# Editing a nanobody against a FeoA-like domain protein

The target is a ferrous iron transporter FeoA-like domain-containing protein from the PVC group.

Target sequence: MSHPDDLHPALSTGRSLMDLKDGEGGIIRANHDRKSAEMGLFPGVRVQMFRNRKHERSLVIGAGEARFLVSRAIAKKVEMEG

Starting nanobody, numbered sequentially like the target: QVQLQESGGGLVQPGGSLRLSCSASGSISSMYLVGWYRQALGKQRELVANIASDGSTNYIDSVKGRFTISRDNAKNMVYLQMNSLKPEDTAVYFCNALRKRSGGFAQFDQYWGQGTQVTVSS

Modelled complex:
């Protein structure tokens, strides 16, 4: 038995695009960065991580055939589905 | 216009080694990122490894410690040394190169090779 409104002491945080590991894929739930959303990173799009090194300022991702260079600042605004 | 050609695939027993080569018709030193992907039968193409212009490498977890990507800019070659091969590594391996376009948020120009088959048979 569970109640959807119960407060659970364990922390639960949503994943952003920045949290995908190399080779990992996911579906965009929401993108709060208007420009990247207009250029193809919008809800429902499946993306895959190709390069996410924590010392680098940008990520390399794929969406379909396209490959994008995405800053970490933008990536934090892109929410992934669970 | 850059063309990529893979070679070095073949049939190998588990635990064996292969070295894949990718030759480029143009300069790979100008590429933002060069890498290897693989596609097993009935599966989506997946990243294996990439190497940036500064020589820094990146690998998916399942190949770390077994595969090594390298480049020889003078010969316009990229290599994938594959050691301790497993049946799960069986796939067509593709070379890929990404050229950065000018300006801010950027979509890459992208180049693919035709692939080379690697089969690890127990």
């Amino acid at each position: 038995m569970s109640h959807p409104d119960d407060l659970h002491p364990a922390l639960s945080t949503g994943r952003s695009l920045m949290d995908l590991k190399d080779g990992e894929g996911g579906i965009i739930r929401a993108n709060h960065d208007r420009k990247s959303a207009e250029m193809g990173l919008f809800p429902g799009v499946r993306v895959q991580m190709f390069r996410n090194r924590k010392h680098e300022r940008s990520l390399v991702i794929g969406a379909g055939e396209a490959r994008f260079l995405v800053s970490r600042a933008i990536a934090k605004k892109v929410e992934m589905e669970g | 216009q850059v063309q990529l050609q893979e070679s070095g695939g073949g049939l190998v027993q588990p635990g064996g080694s292969l070295r894949l080569s990718c030759s480029a018709s143009g300069s790979i030193s100008s590429m933002y990122l060069v890498g290897w992907y693989r596609q097993a039968l009935g599966k989506q193409r997946e990243l294996v490894a990439n190497i940036a212009s500064d020589g820094s490498t990146n690998y998916i977890d399942s190949v770390k410690g077994r595969f090594t990507i390298s480049r020889d800019n003078a010969k316009n070659m990229v290599y994938l040394q594959m050691n301790s091969l497993k049946p799960e590594d069986t796939a067509v391996y593709f070379c890929n190169a990404l050229r950065k376009r000018s300006g801010g948020f950027a979509q890459f120009d992208q180049y693919w090779g035709q692939g080379t088959q690697v089969t690890v048979s127990s």

All structures and outcomes here are computed predictions, not laboratory measurements.

## 1. Y32V+N50S

What is your best estimate: does Y32V+N50S strengthen, weaken or preserve binding?

Result: It weakens it greatly, by this estimate. In the baseline, the best design so far, CDR1 residue Y32 rests against target L69, while N50 in CDR2 hydrogen-bonds to target R51 and the backbone of target F50. Both replacements are shorter, but the variant cannot be placed reliably on the target, and their effects cannot be separated.

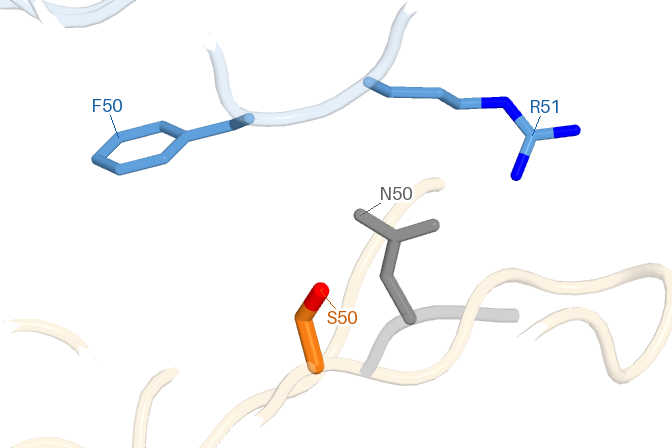
N50S near target F50 and R51, with the old side chain gray, the new one orange and target residues blue. These views use one predicted model apiece and draw its polar contacts as dashes; some don't hold up in repeat predictions, and the text doesn't count them.

## 2. Q110D

Should we worry that Q110D might wreck binding?

Result: No, it seems to leave predicted binding alone. Q110 in CDR3 lies against target R67 and hydrogen-bonds to both it and the target's E65 backbone. Aspartate trades these contacts for a salt bridge with R67, apparently an even exchange. The baseline keeps Q110.

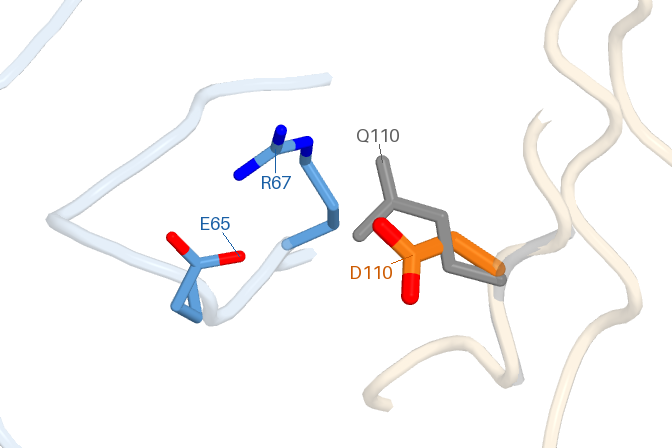
Q110D beside target E65 and R67.

## 3. L33Q+Q110Y

Is binding impaired by L33Q+Q110Y?

Result: Yes, severely impaired in the prediction. L33 in CDR1 normally packs against target R51 and V60, and glutamine puts a polar group there. Tyrosine replaces Q110's hydrogen-bonding amide with a bulky ring. Either could be harmful, and no dependable binding arrangement emerges to show which.

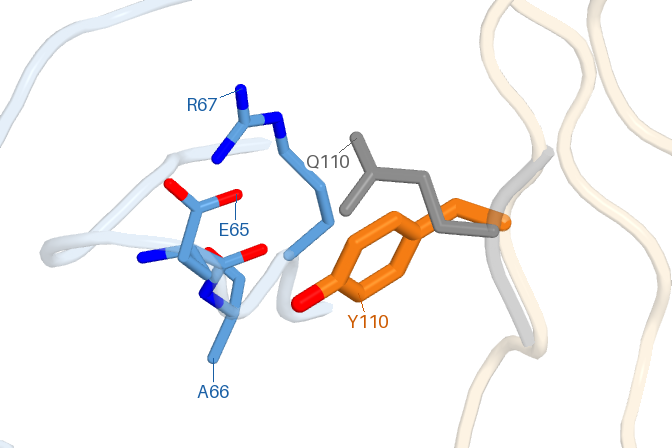
Q110Y laid onto the earlier design's pose, near target E65, A66 and R67.

## 4. Y32I

What happens to binding in the Y32I variant?

Result: It likely goes down sharply, by the model's account. Isoleucine might seem a natural partner for target L69, which Y32 touches, yet the complex becomes uncertain. Like valine in variant 1, isoleucine branches next to the backbone, which may suit this CDR1 position poorly.

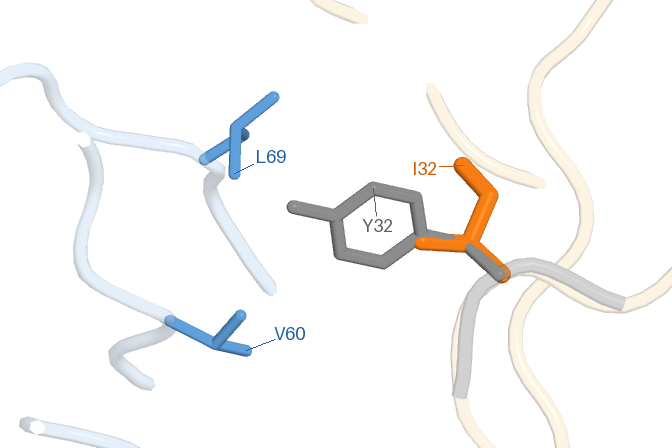
Y32I laid onto the earlier design's pose, near target V60 and L69.

## 5. T57A+N58Q

Would you estimate that T57A+N58Q strengthens, weakens or preserves binding?

Result: It preserves it, by this estimate. CDR2 position 57 bonds to target R53 through its backbone, which alanine can also do. Q58 gives up N58's hydrogen bond to target D22 for one to the target's N52 backbone, still touches D22 and R53, and reaches R51. Binder S56 also settles against R53. With no clear gain, the baseline stands.

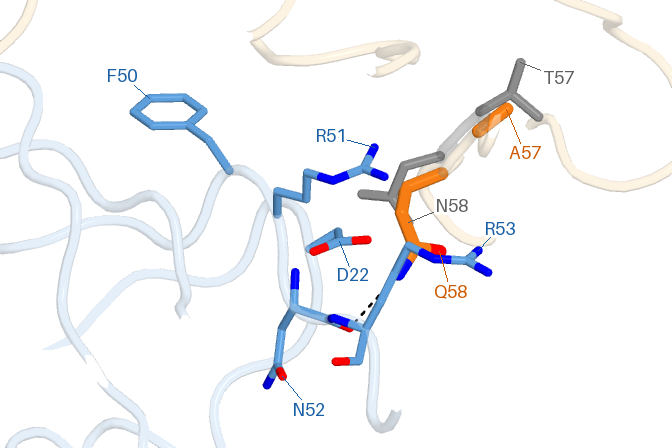
T57A+N58Q near target D22, R51, N52 and R53.

## 6. Y32E+A106R

Is there reason to fear that Y32E+A106R wrecks binding?

Result: No, predicted binding stays about the same. E32 loses tyrosine's contact with target L69 and finds no lasting partner. In CDR3, R106 keeps alanine's backbone hydrogen bond to L69 and adds packing against it. That might compensate, or Y32's contact may be dispensable, with variant 4 suffering from isoleucine itself. Neither edit is kept.

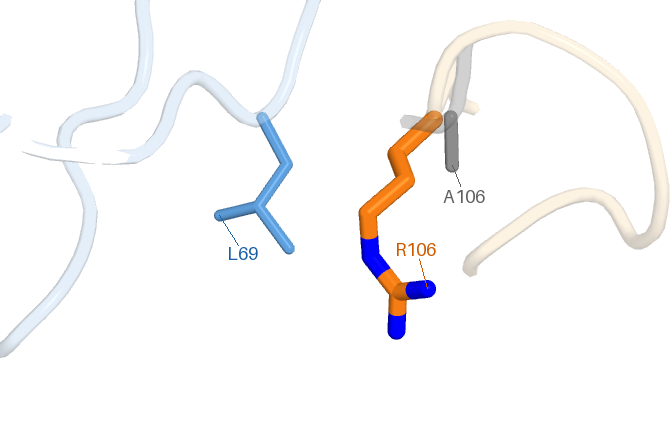
A106R beside target L69.

## 7. N58Y+F108M

Does N58Y+F108M impair binding?

Result: Not at all; predicted binding is enhanced, and this becomes the baseline. Y58 lies against target D22 and G23, giving up asparagine's hydrogen bond to D22 and contact with R53. In CDR3, M108 preserves phenylalanine's packing against target V60, R67, F68 and L69, plus the backbone bond to R67.

Elsewhere, binder Y32 shifts from target L69 to R51 and V60 and hydrogen-bonds to E56, while binder N50 and T57 lose their bonds to target R51 and R53, respectively. A broad ring at 58 or a flexible chain at 108 may improve the fit, but neither is tested alone.

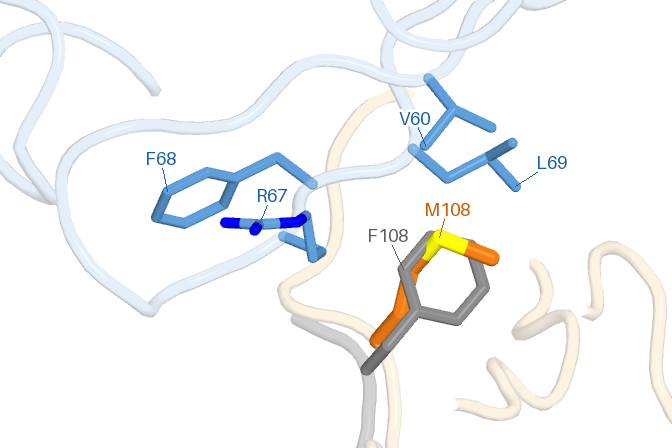
F108M among target V60, R67, F68 and L69.

## 8. A106S

How does binding change in the A106S variant?

Result: It likely goes up, according to the prediction, and S106 joins the baseline. Serine makes the same backbone hydrogen bond to target L69 as alanine. The gain belongs to this single edit, but the contacts do not explain it.

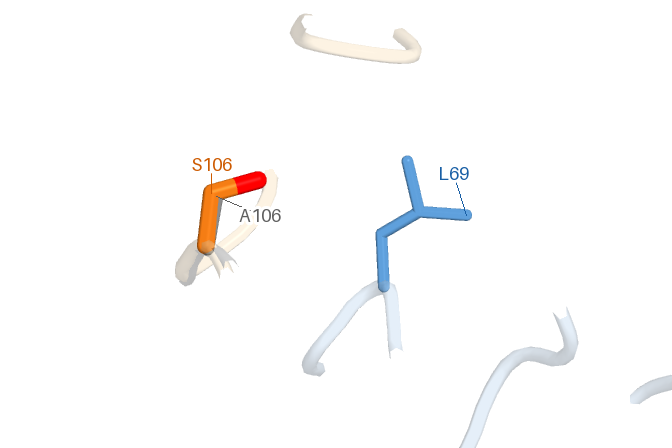
A106S beside target L69.

## 9. S102G+Q107R

At your best guess, does S102G+Q107R strengthen, weaken or preserve binding?

Result: It strengthens it, by this estimate, and both CDR3 edits enter the baseline. Position 102 has no persistent target contact before or after, and R107 leans on target F68 as Q107 did. Glycine may ease the loop's turn, or arginine may suit the aromatic ring, but the contacts settle neither idea.

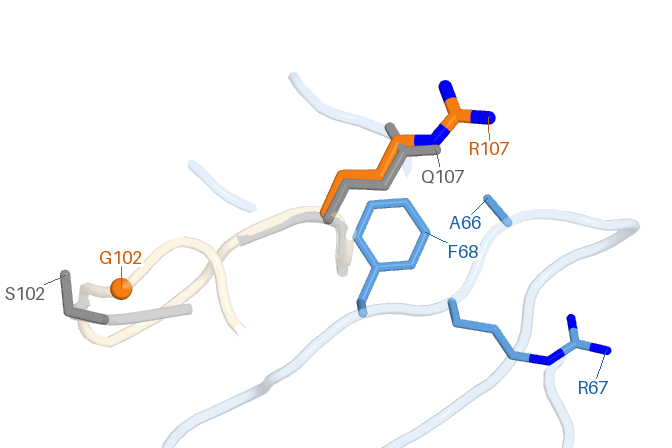
S102G+Q107R, with target A66, R67 and F68.

## 10. A52W

Might A52W wreck binding?

Result: Yes, binding is predicted to worsen greatly. A52 in CDR2 touches target R51, and tryptophan extends that contact to F50 and V60. However, binder L33 loses its packing on R51 and V60, and binder Y32 its bond to target E56. The large ring probably crowds CDR1 out, so added contacts can cost more than they bring.

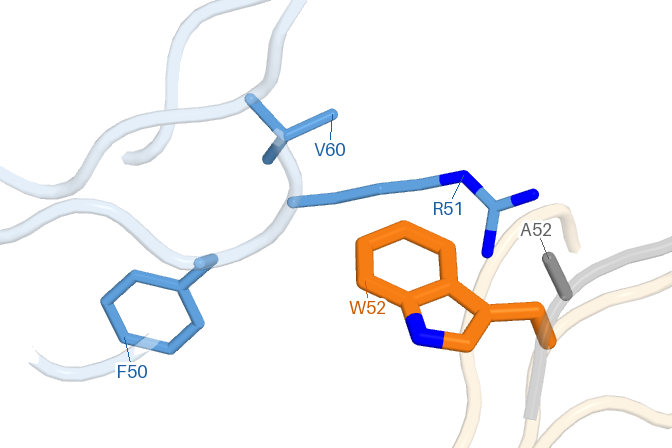
A52W against target F50, R51 and V60.

## 11. S56I+T57D

Is binding impaired by S56I+T57D?

Result: Yes, impaired in the prediction. In the current baseline, CDR2 residue S56 hydrogen-bonds to target R51, and the T57 backbone again bonds to target R53. I56 has no hydroxyl and packs against R53 instead, while D57 only grazes R53 despite their opposite charges. Losing both bonds plausibly explains the decline.

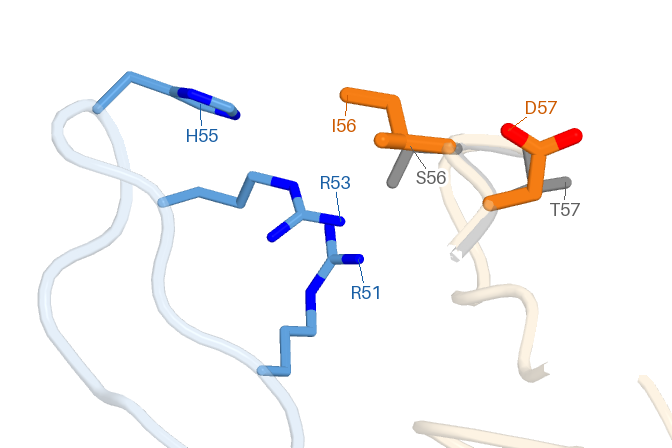
S56I+T57D near target R51, R53 and H55.

## 12. Y58R+S106A

What happens to binding in the Y58R+S106A variant?

Result: It likely goes down steeply, as modelled. R58 touches target D22 without forming a salt bridge and loses tyrosine's contact with G23. A106 keeps the backbone bond to target L69 but undoes the edit of variant 8. Binder L33 also leaves target V60, and binder N50 loses its bond to the target's F50 backbone. Both edits may contribute.

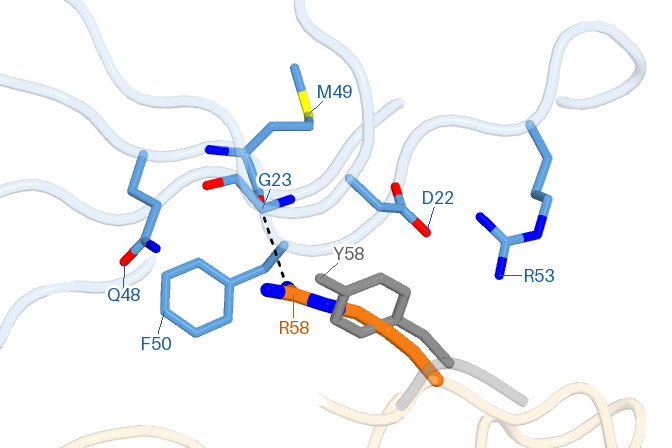
Y58R near target D22, G23, F50 and R53.

## 13. N50V+Y58S

Do you expect N50V+Y58S to strengthen, weaken or preserve binding?

Result: It weakens it greatly, by this estimate. Valine cannot make N50's side-chain hydrogen bond to the target's F50 backbone and hardly reaches that residue. S58 bonds to target D22 but loses tyrosine's packing on D22 and G23, and binder Y32 lets go of target E56. The new bond seems too little compensation.

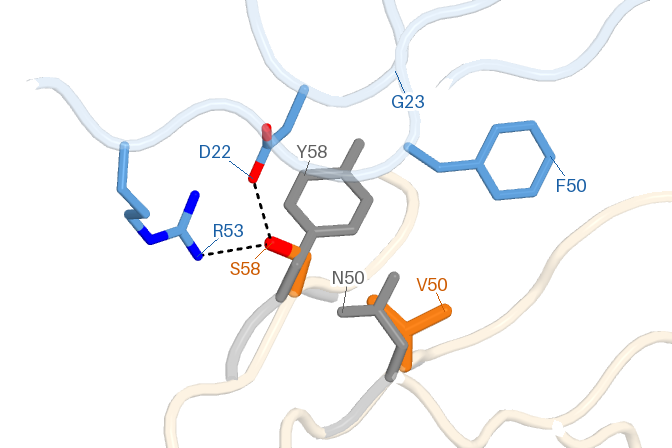
N50V+Y58S near target D22, G23 and F50.

## 14. M108D

Should we be concerned that M108D might wreck binding?

Result: Yes, binding is predicted to worsen drastically, with no convincing placement on the target. M108 sits among target V60, F68, L69 and R67. Although R67 is positive, the patch is mostly nonpolar, and a short, charged aspartate would probably fill it poorly and be costly to bury.

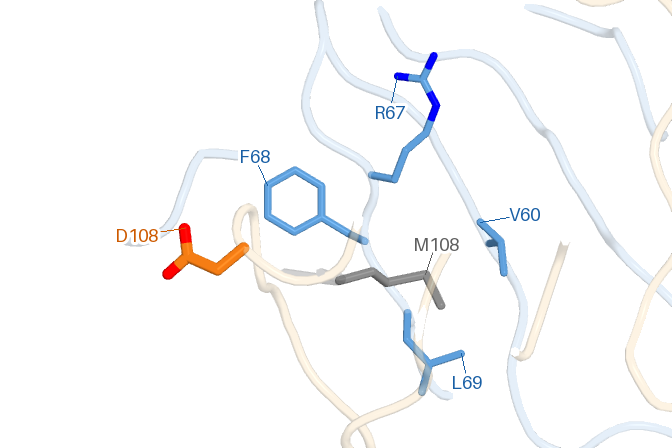
M108D laid onto the earlier design's pose, among target V60, R67, F68 and L69.

## 15. G104L+M108Y

Does G104L+M108Y impair binding?

Result: Yes, predicted binding is badly impaired, and the model finds no trustworthy complex. G104 in CDR3 normally hydrogen-bonds to target S71 through its backbone, and leucine adds bulk there. Phenylalanine fit at 108 earlier, so tyrosine's extra hydroxyl may be unwelcome in that nonpolar patch. Neither edit can be blamed alone.

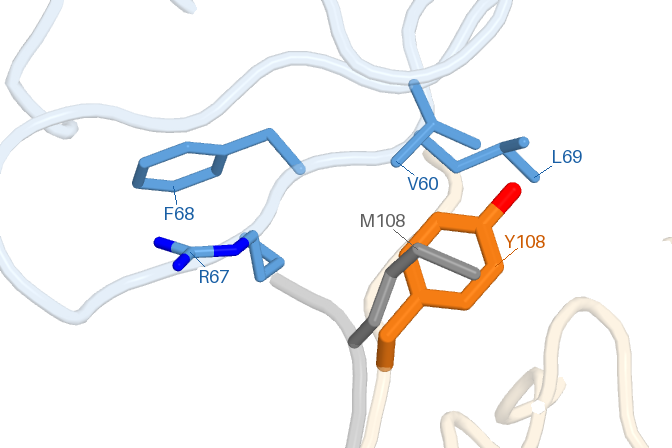
M108Y laid onto the earlier design's pose, among target V60, R67, F68 and L69.

## 16. G104K

How does binding respond to G104K?

Result: It likely stays put, by this prediction. K104 keeps the backbone-to-backbone bond with target S71 and replaces glycine's other bond to S71 with packing. Position 104 therefore seems to have room for a long, flexible side chain, though the baseline retains glycine.

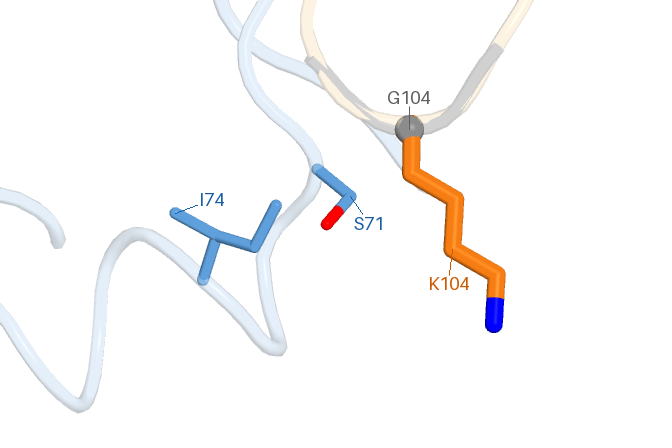
G104K near target S71 and I74.

## 17. G104D+M108L

What is your estimate for G104D+M108L: stronger, weaker or preserved binding?

Result: Weaker, by this estimate. D104 retains glycine's bonds to target S71 and adds packing. L108 keeps methionine's contacts with target V60, R67, F68 and L69, but binder L33 loses touch with V60. Branched leucine might nudge that neighbor, although the contacts explain little and aspartate could also be responsible.

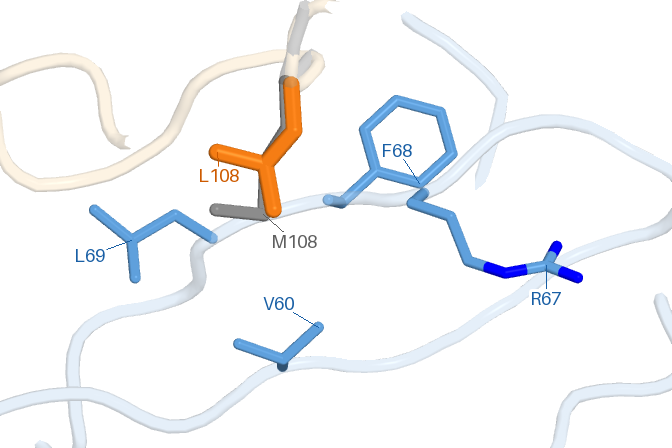
M108L among target V60, R67, F68 and L69.

## The best design

Variant 9 is the best overall, carrying N58Y+S102G+A106S+Q107R+F108M. It is predicted to bind far better than the starting nanobody, with a confidently modelled interface.

Its sequence: QVQLQESGGGLVQPGGSLRLSCSASGSISSMYLVGWYRQALGKQRELVANIASDGSTYYIDSVKGRFTISRDNAKNMVYLQMNSLKPEDTAVYFCNALRKRGGGFSRMDQYWGQGTQVTVSS

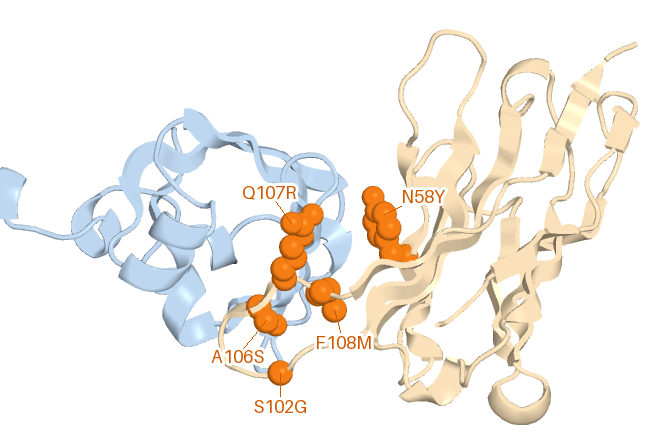
The whole final complex, with the target pale blue, the binder pale orange and side chains that differ from the start as orange spheres.

## What this target wants

The predictions favor a CDR3 running along the target's R67 to S71 strand, held by backbone hydrogen bonds from binder positions 104, 106 and 108. Position 108 suits a sizable nonpolar side chain, with methionine in the best design and phenylalanine also fitting. Serine beats alanine at 106, and G102 with R107 is favored as a pair. Binder F105 packs against target S36, M39, L41, F68 and V70, although it is never varied. Positions 104 and 110 tolerate lysine and aspartate, respectively.

Around target F50 and R51, the predictions favor keeping the binder's hydrogen-bonding N50 and S56, nonpolar L33 and small A52, with the unedited framework residues Y37 and L47 covering F50. Binder Y58 spans target D22 and G23, and binder Y32 reaches target E56, V60 and L69.

They disfavor aspartate at 108, tryptophan at 52 and isoleucine at 32, each very costly alone. They also caution against simply matching charges: in paired edits, neither R58 beside target D22 nor D57 beside target R53 yields a salt bridge or a predicted gain.